The target is sarcosine oxidase subunit gamma from Phyllobacteriaceae.

Target sequence: MAEQLTPVSPLAAVSPLGGHTSGHDGTTLAEVTGLALVSLAVSAGSEKAFAAAIRKAWKIEVPPPGMSATAGNIRLIWTAPGQYHLLMVEPQGDPLSPAMKAVSGTAWLTDQSDSHAMLRLQGPRAREALERICPLDLHPGSFAVDAAARTGMEHLGVLLIREEADRYLLLSARSSAHSFLQAVETSLDNTA

Starting minibinder: DERFDEYLDYLIEQFEHAKRKFFRLLKELERNPKPPEYAIRVGRYLRELRIRIIEAIEEEEAA

This is the structural model for those sequences.
Amino acid sequence: MAEQLTPVSPLAAVSPLGGHTSGHDGTTLAEVTGLALVSLAVSAGSEKAFAAAIRKAWKIEVPPPGMSATAGNIRLIWTAPGQYHLLMVEPQGDPLSPAMKAVSGTAWLTDQSDSHAMLRLQGPRAREALERICPLDLHPGSFAVDAAARTGMEHLGVLLIREEADRYLLLSARSSAHSFLQAVETSLDNTA
Amino acid sequence: DERFDEYLDYLIEQFEHAKRKFFRLLKELERNPKPPEYAIRVGRYLRELRIRIIEAIEEEEAA
Repeated sequence: MAEQLTPVSPLAAVSPLGGHTSGHDGTTLAEVTGLALVSLAVSAGSEKAFAAAIRKAWKIEVPPPGMSATAGNIRLIWTAPGQYHLLMVEPQGDPLSPAMKAVSGTAWLTDQSDSHAMLRLQGPRAREALERICPLDLHPGSFAVDAAARTGMEHLGVLLIREEADRYLLLSARSSAHSFLQAVETSLDNTA
Repeated sequence: DERFDEYLDYLIEQFEHAKRKFFRLLKELERNPKPPEYAIRVGRYLRELRIRIIEAIEEEEAA
């Protein structure tokens, strides 16, 4: 049977999940689009210069381990010793340009926007859904707003950020985006 | 030095948080027996954190 020609969203090539949105009892799961992601590897011995550059550019302190910091349209996320991810609302043009202007000479930069799929899980069932599939203790006393951690979810590597009380951002590899979506969506559907 | 201490403190804190979740899951299993995969998953994470703590200490001693 020949497949019918159906227009695919222009975002399908940039957005691996086609802008997916679903919900369960007032909790929503949606693909996030319109964000750029840049990885930052702080150069050896440049930690103080990097922190000064971040303060100059965005008036924030570099976050400690396990945390992120946000200002305006950016979020700086600690991922490992000397390593950060910078999320930015996607500007017109090259996302590396604003990051390079801010931190050039203190860190190595790589545009990671096309290597990840991003999901946002928001609502009263969000924490329960996540705790069912990852080993982190997500109790608010253990995982504060702006906390960030790499974890596993159904054998997939995930960077998890708590954006607000009931809102989480999840980043995983673009190559496994559909498995990633299915794992989170199934867990959400299994909440009472 | 200060970066090392901060990272080690983070690992220890994550280990303590994972321990609390592990014991909470054990308590839940007593009331409502379920497949043990949740507890196994947390147990593996605890082991992983312990290894990272040991590696961090050894790396500092080698410097």

All structures and binding outcomes here come from computation, not measurement.

How does K21->Q + R41->M + Y45->K fare? Binder K21, on helix 1, hydrogen-bonds to the target backbone at E131, C134 and L136. On helix 2, R41 forms a salt bridge with target E154, and Y45 rests on target P135 and L136.

Prediction: The calculation strongly disfavors it, finding no reliable placement. Losing charged and aromatic contacts together may cost this target loop too much support.

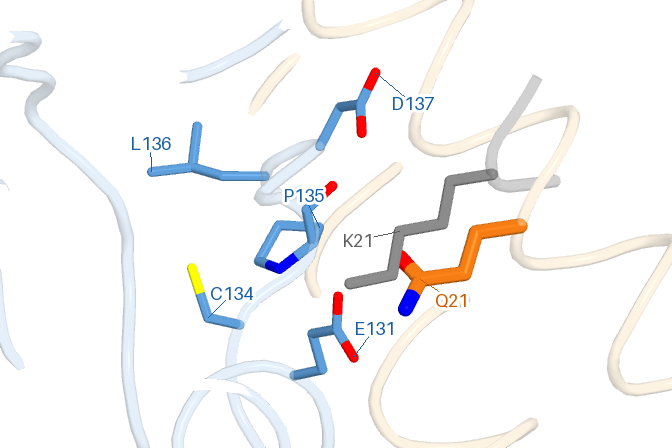
K21->Q near target E131 and C134 to D137, with the old side chain gray, the new one orange and the target blue. In every panel, a dashed line is a polar contact in that particular model; some don't hold up in repeat predictions, and the text doesn't count them.

What about R3->L + E6->A + R24->N? Along helix 1, R3 pairs with target E47, E6 touches target P65, and R24 pairs with target D137.

Prediction: Far inferior by the score, with no dependable complex. Neither leucine nor asparagine can form those salt bridges, a plausible cause.

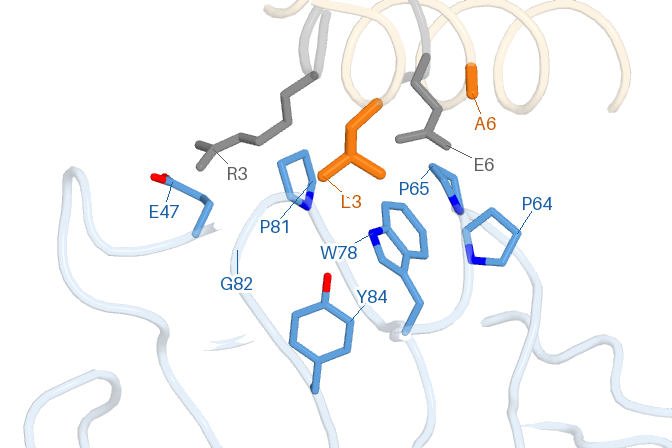
R3->L + E6->A near target E47, P65 and W78.

What comes of Y10->I + K21->E + Y45->F? Y10, on helix 1, lies against target P65, G66 and W78, while K21 and Y45 meet the loop around target P135.

Prediction: Affinity is expected to drop sharply, and docking becomes uncertain. Glutamate probably suits neither the backbone carbonyls nor nearby target D137.

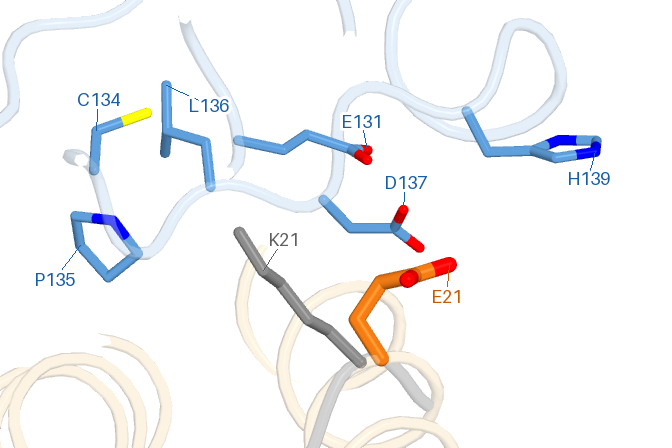
K21->E, overlaid on the earlier pose, beside target E131, C134 and D137.

How does R3->F + R24->M + Y45->F compare? The arginines pair with target E47 and D137, and Y45 covers target P135 and L136.

Prediction: It is strongly disfavored, and the model cannot settle on a binding mode. Phenylalanine keeps the ring at 45, so the lost charges are likelier suspects.

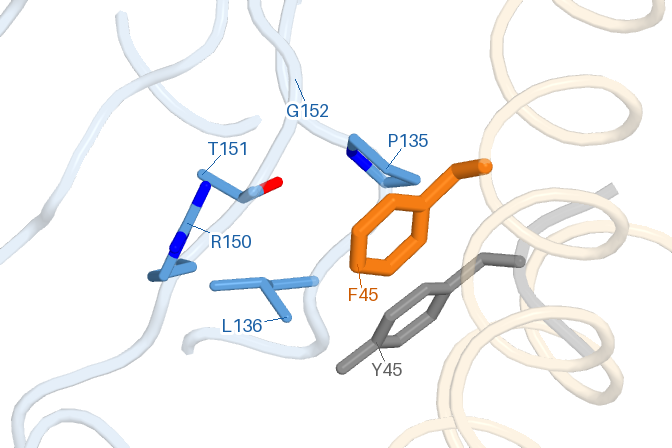
Y45->F beside target P135 and L136.

What happens with R3->M + Y10->V + Y38->W? R3 pairs with target E47, Y10 lies on target W78, and Y38, on helix 2, hydrogen-bonds to target R132.

Prediction: These mutations are expected to hurt badly, leaving no trustworthy arrangement. Valine may be too small to cover what tyrosine did.

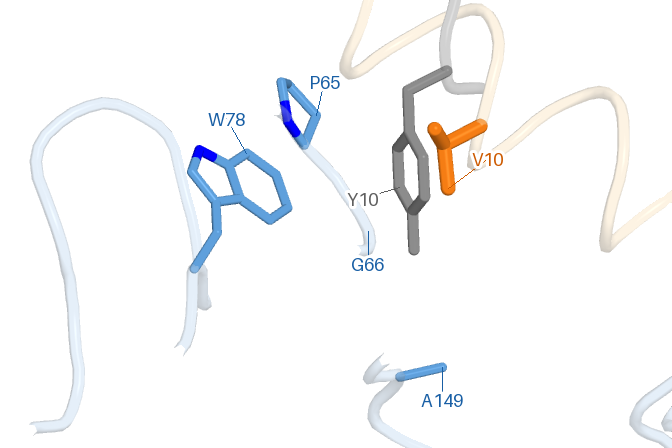
Y10->V near target P65, G66 and W78.

And H17->F + R41->Y + Y45->F? H17, on helix 1, touches target S142. R41 bonds to target E154 and the target's R132 backbone, and Y45 meets target P135.

Prediction: The mutant is much inferior by the score and has no clear placement. The new rings may fit the partly polar surface poorly.

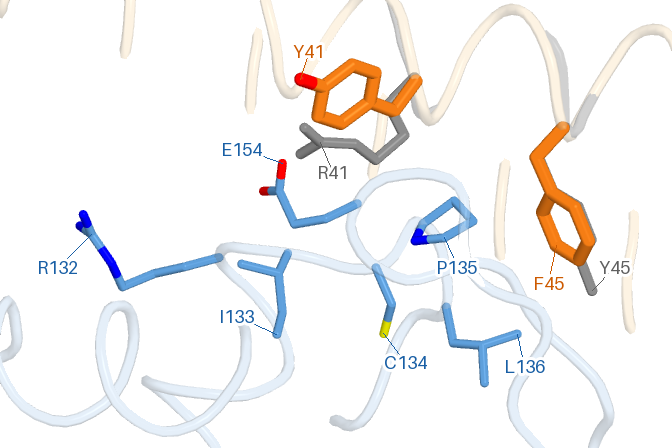
R41->Y + Y45->F, overlaid on the earlier pose, near target R132, P135 and E154.

Where does Y10->W + H17->N + Y38->Q land? Y10 lies on target P65, G66 and W78, H17 touches target S142, and Y38 hydrogen-bonds to target R132.

Prediction: The calculation strongly favors it, and it becomes the current lead. Each new residue keeps the same neighbors, although Q38 lacks the hydrogen bond, and binder R24 gains a salt bridge with target E131. Tryptophan's broader ring may cover its patch better, but no mutation can be credited alone.

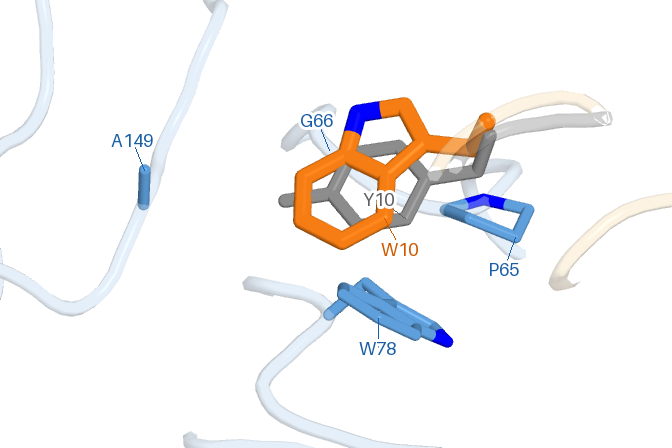
Y10->W against target P65, G66 and W78.

What does F4->M + R41->A + Y45->H do to the current lead? F4, on helix 1, has no lasting target contact. R41 spans target R132 to P135 and E154, and Y45 covers target P135 and L136.

Prediction: The score is essentially unchanged, so the lead stays. M4 makes no steady contact, A41 only grazes target P135, H45 keeps that proline, and binder R3 now leans on target E47. Despite its rich contacts, R41 looks dispensable here.

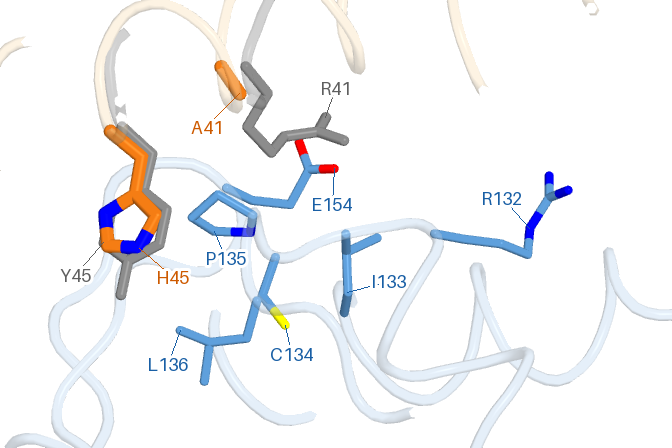
R41->A + Y45->H near target P135, L136 and E154.

How about E6->R + R24->N + R41->K? E6 touches target P65, while R24 and R41 pair with target E131 and E154.

Prediction: Affinity is expected to fall steeply, with no convincing complex. Since position 41 tolerated alanine, suspicion falls on the lost R24 bridge or the charge reversal at 6.

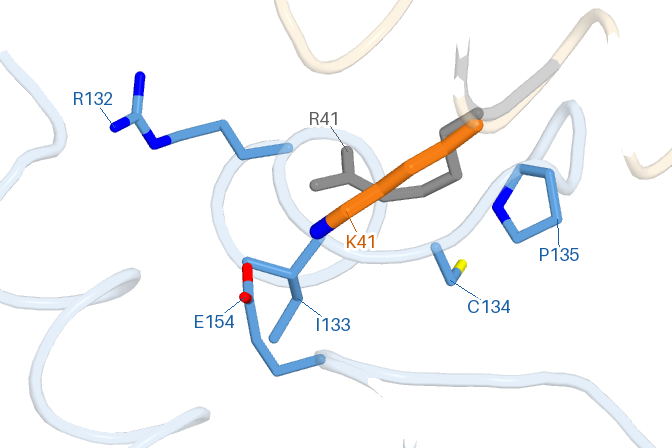
R41->K, overlaid on the earlier pose, near target R132, P135 and E154.

What follows from E6->D + K21->R + Y45->Q? E6 meets target P65, K21 bonds to the target backbone at E131, C134 and L136, and Y45 covers target P135 and L136.

Prediction: It is far inferior by the score, though still docked. D6 keeps target P65, and R21 keeps the backbone bonds and adds one to target P135. However, Q45 leaves target L136 and binder R24 loses target E131. Bulkier arginine may fit the loop less well than lysine.

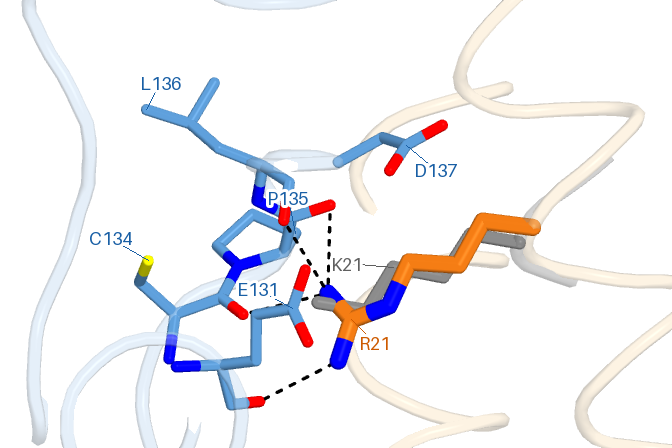
R21 from K21->R, beside target E131 and C134 to D137.

How does E6->K + Y7->L + W10->D turn out? These helix 1 residues touch target P65, G66, W78 and P81, with Y7 against the last two.

Prediction: The calculation strongly disfavors it and yields no reliable fit. Removing both rings and putting a charge against nonpolar surface probably undoes this patch.

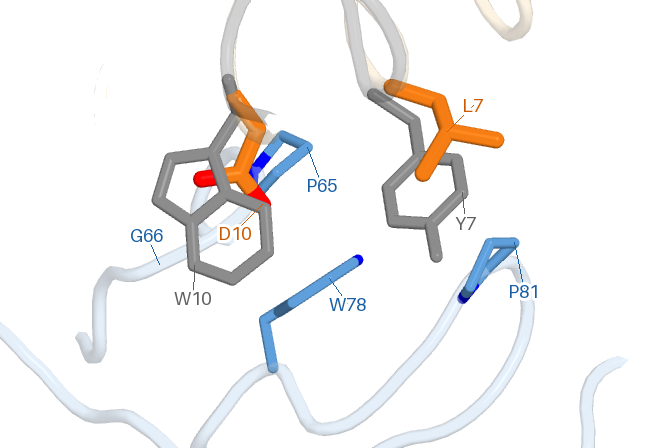
Y7->L + W10->D, overlaid on the earlier pose, near target P65, W78 and P81.

What of W10->K + N17->D + R41->K? W10 lies on target W78, N17 touches target S142, and R41 pairs with target E154.

Prediction: A large loss of affinity is expected, and the placement is doubtful. Slender, charged lysine is probably a poor substitute for tryptophan's flat face.

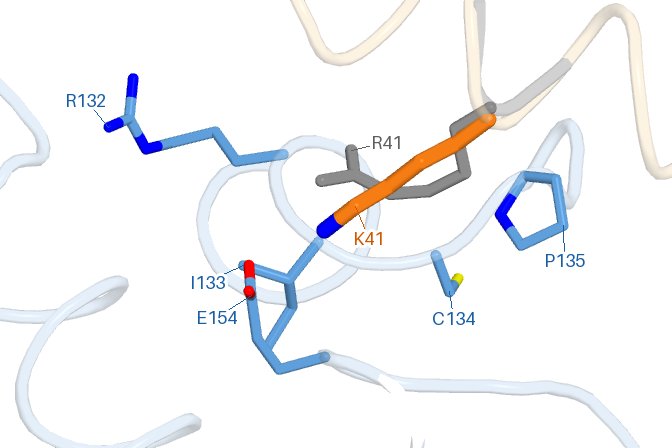
R41->K, overlaid on the earlier pose, beside target I133, P135 and E154.

How does helix 2 take Q38->E + R41->M + Y45->P? The original residues line the target from R132 to L136.

Prediction: The mutant is heavily disfavored, with no stable docking solution. Proline lacks a backbone amide hydrogen and may distort the helix.

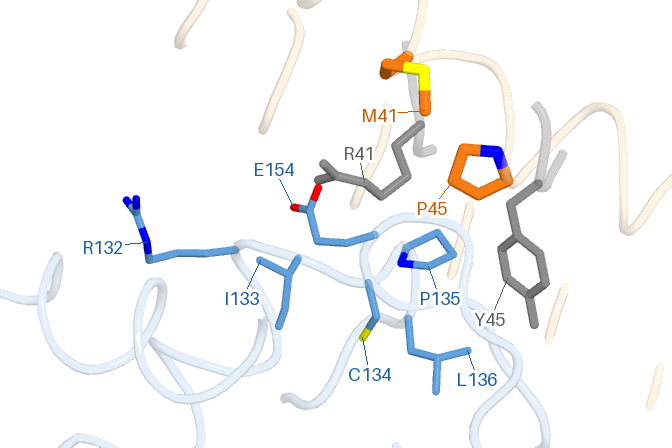
R41->M + Y45->P, overlaid on the earlier pose, near target P135, L136 and E154.

What results from W10->L + K21->M + Q38->W? W10 covers target P65, G66 and W78, K21 bonds to the target's loop backbone, and Q38 touches target R132.

Prediction: It is expected to hurt greatly, and no credible complex emerges. Methionine cannot donate lysine's hydrogen bonds, and leucine offers less surface than tryptophan.

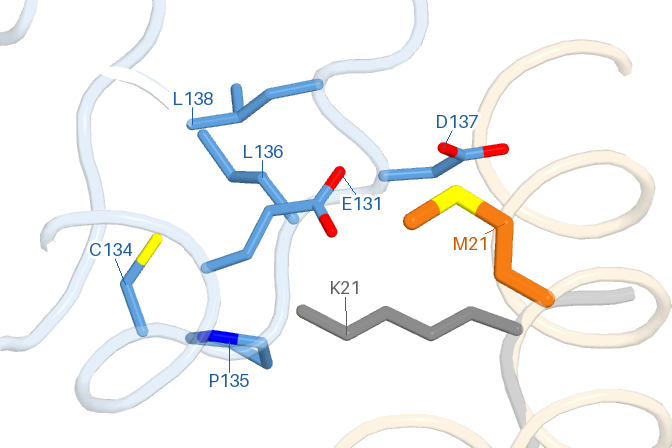
K21->M, overlaid on the earlier pose, near target E131, C134 and L136.

Where does E6->A + F23->N + Y45->L stand? E6 touches target P65, F23 on helix 1 has no persistent target contact, and Y45 covers target P135 and L136.

Prediction: It is inferior by the score. A6 keeps target P65, N23 stays off the interface, and L45 holds only target P135. Binder R24 loses target E131, and binder R41 slips off target C134 and P135. The changes at 23 or 45 may shift how the helices sit.

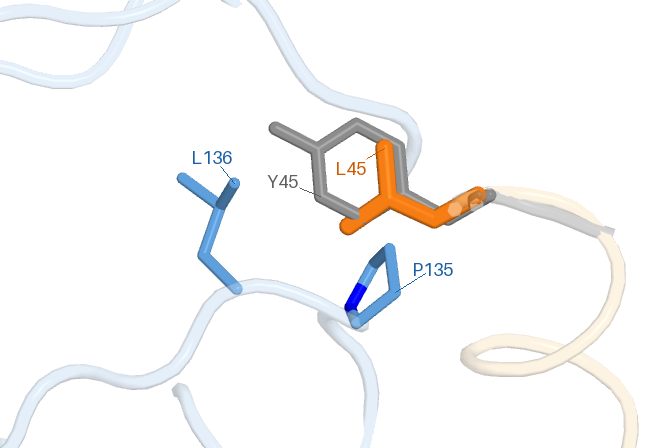
Y45->L beside target P135 and L136.

What is the effect of E6->A + Q38->M + R41->K? E6 touches target P65, Q38 rests on target R132, and R41 pairs with target E154.

Prediction: Expected affinity holds about level, and the lead is kept. A6 retains target P65, M38 moves to target I133 and C134, and K41 only brushes target P135 and E154. Binder R3 again leans on target E47. This suggests that E6->A and R41->K were not the main problem in earlier mutants.

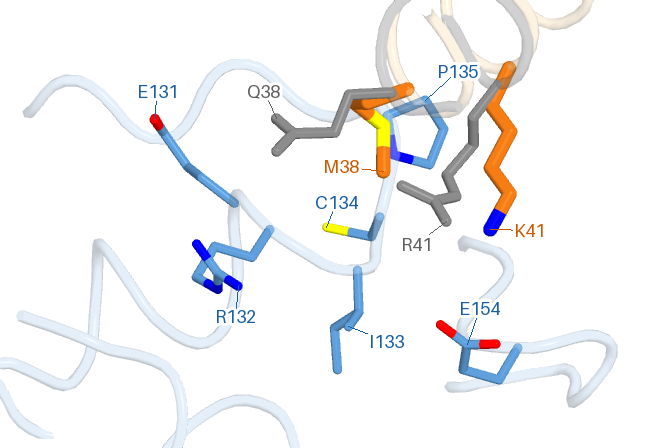
Q38->M + R41->K near target R132, I133, C134 and E154.

How does E6->F + W10->E + N17->R score? E6 and W10 share target P65, W10 also covers target G66 and W78, and N17 meets target S142.

Prediction: The calculation disfavors it by a wide margin and leaves its position unresolved. Glutamate at 10 likely suits the nonpolar patch poorly.

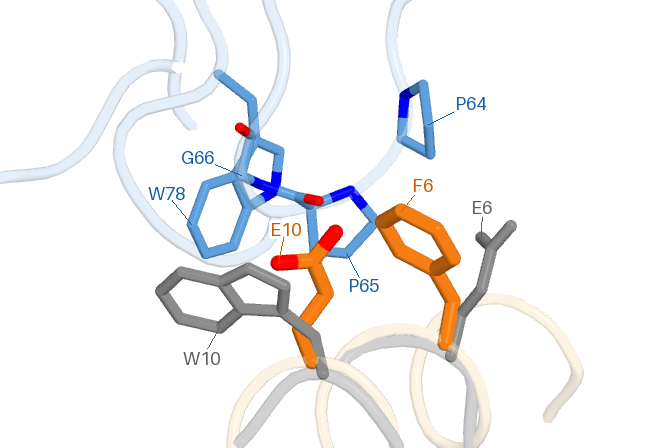
E6->F + W10->E, overlaid on the earlier pose, near target P65, G66 and W78.

What about F4->M + F22->L + E37->R? F4 and F22 on helix 1, and E37 on helix 2, make no sustained contact with the target.

Prediction: The mutant is superior by the score and becomes the current lead. None of the new residues holds a target contact either, so their contacts do not explain the gain. An indirect effect on helix packing or charge is possible.

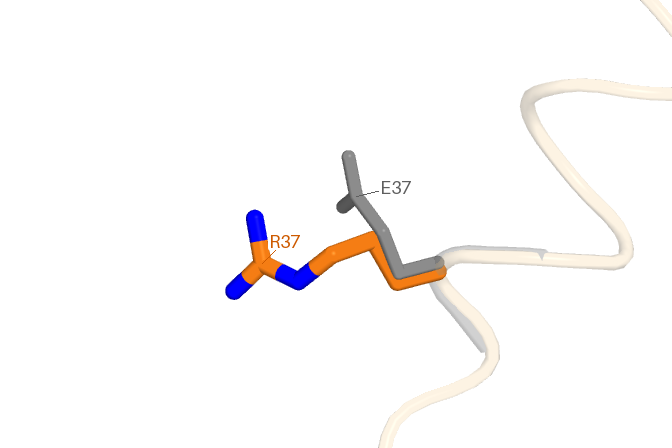
E37->R, with no target residue close enough to be drawn.

The best design overall carries Y10->W + H17->N + Y38->Q and F4->M + F22->L + E37->R. The calculation strongly favors it over the start and models its interface with confidence.

Final sequence: DERMDEYLDWLIEQFENAKRKLFRLLKELERNPKPPRQAIRVGRYLRELRIRIIEAIEEEEAA

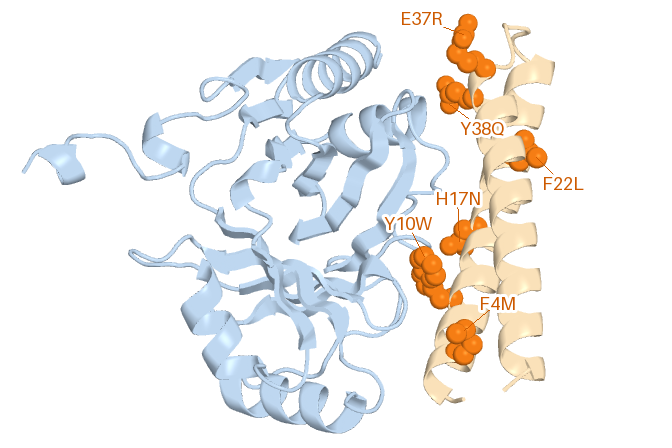
The final complex, with the target pale blue, the binder pale orange and the changed side chains as orange spheres.

For this target, the predictions favor aromatic rings at binder positions 7 and 10, over target P65, G66, W78 and P81. They also favor lysine at 21 to donate hydrogen bonds to the backbone at target E131, C134 and L136, and arginine at 24 to pair with target E131 and D137. The best design adds a small polar N17, hydrogen-bonded to target S142, and keeps R3 against target E47. Its V42 and Y45 cover target P135.

Other positions look more forgiving: 6 accepts alanine, 38 glutamine or methionine, 41 alanine or lysine, and 45 histidine. The predictions argue against aliphatic or charged residues at 10, replacing K21 or R24, and proline within helix 2. Because every mutant combines several mutations, these preferences remain inferences from the overall pattern.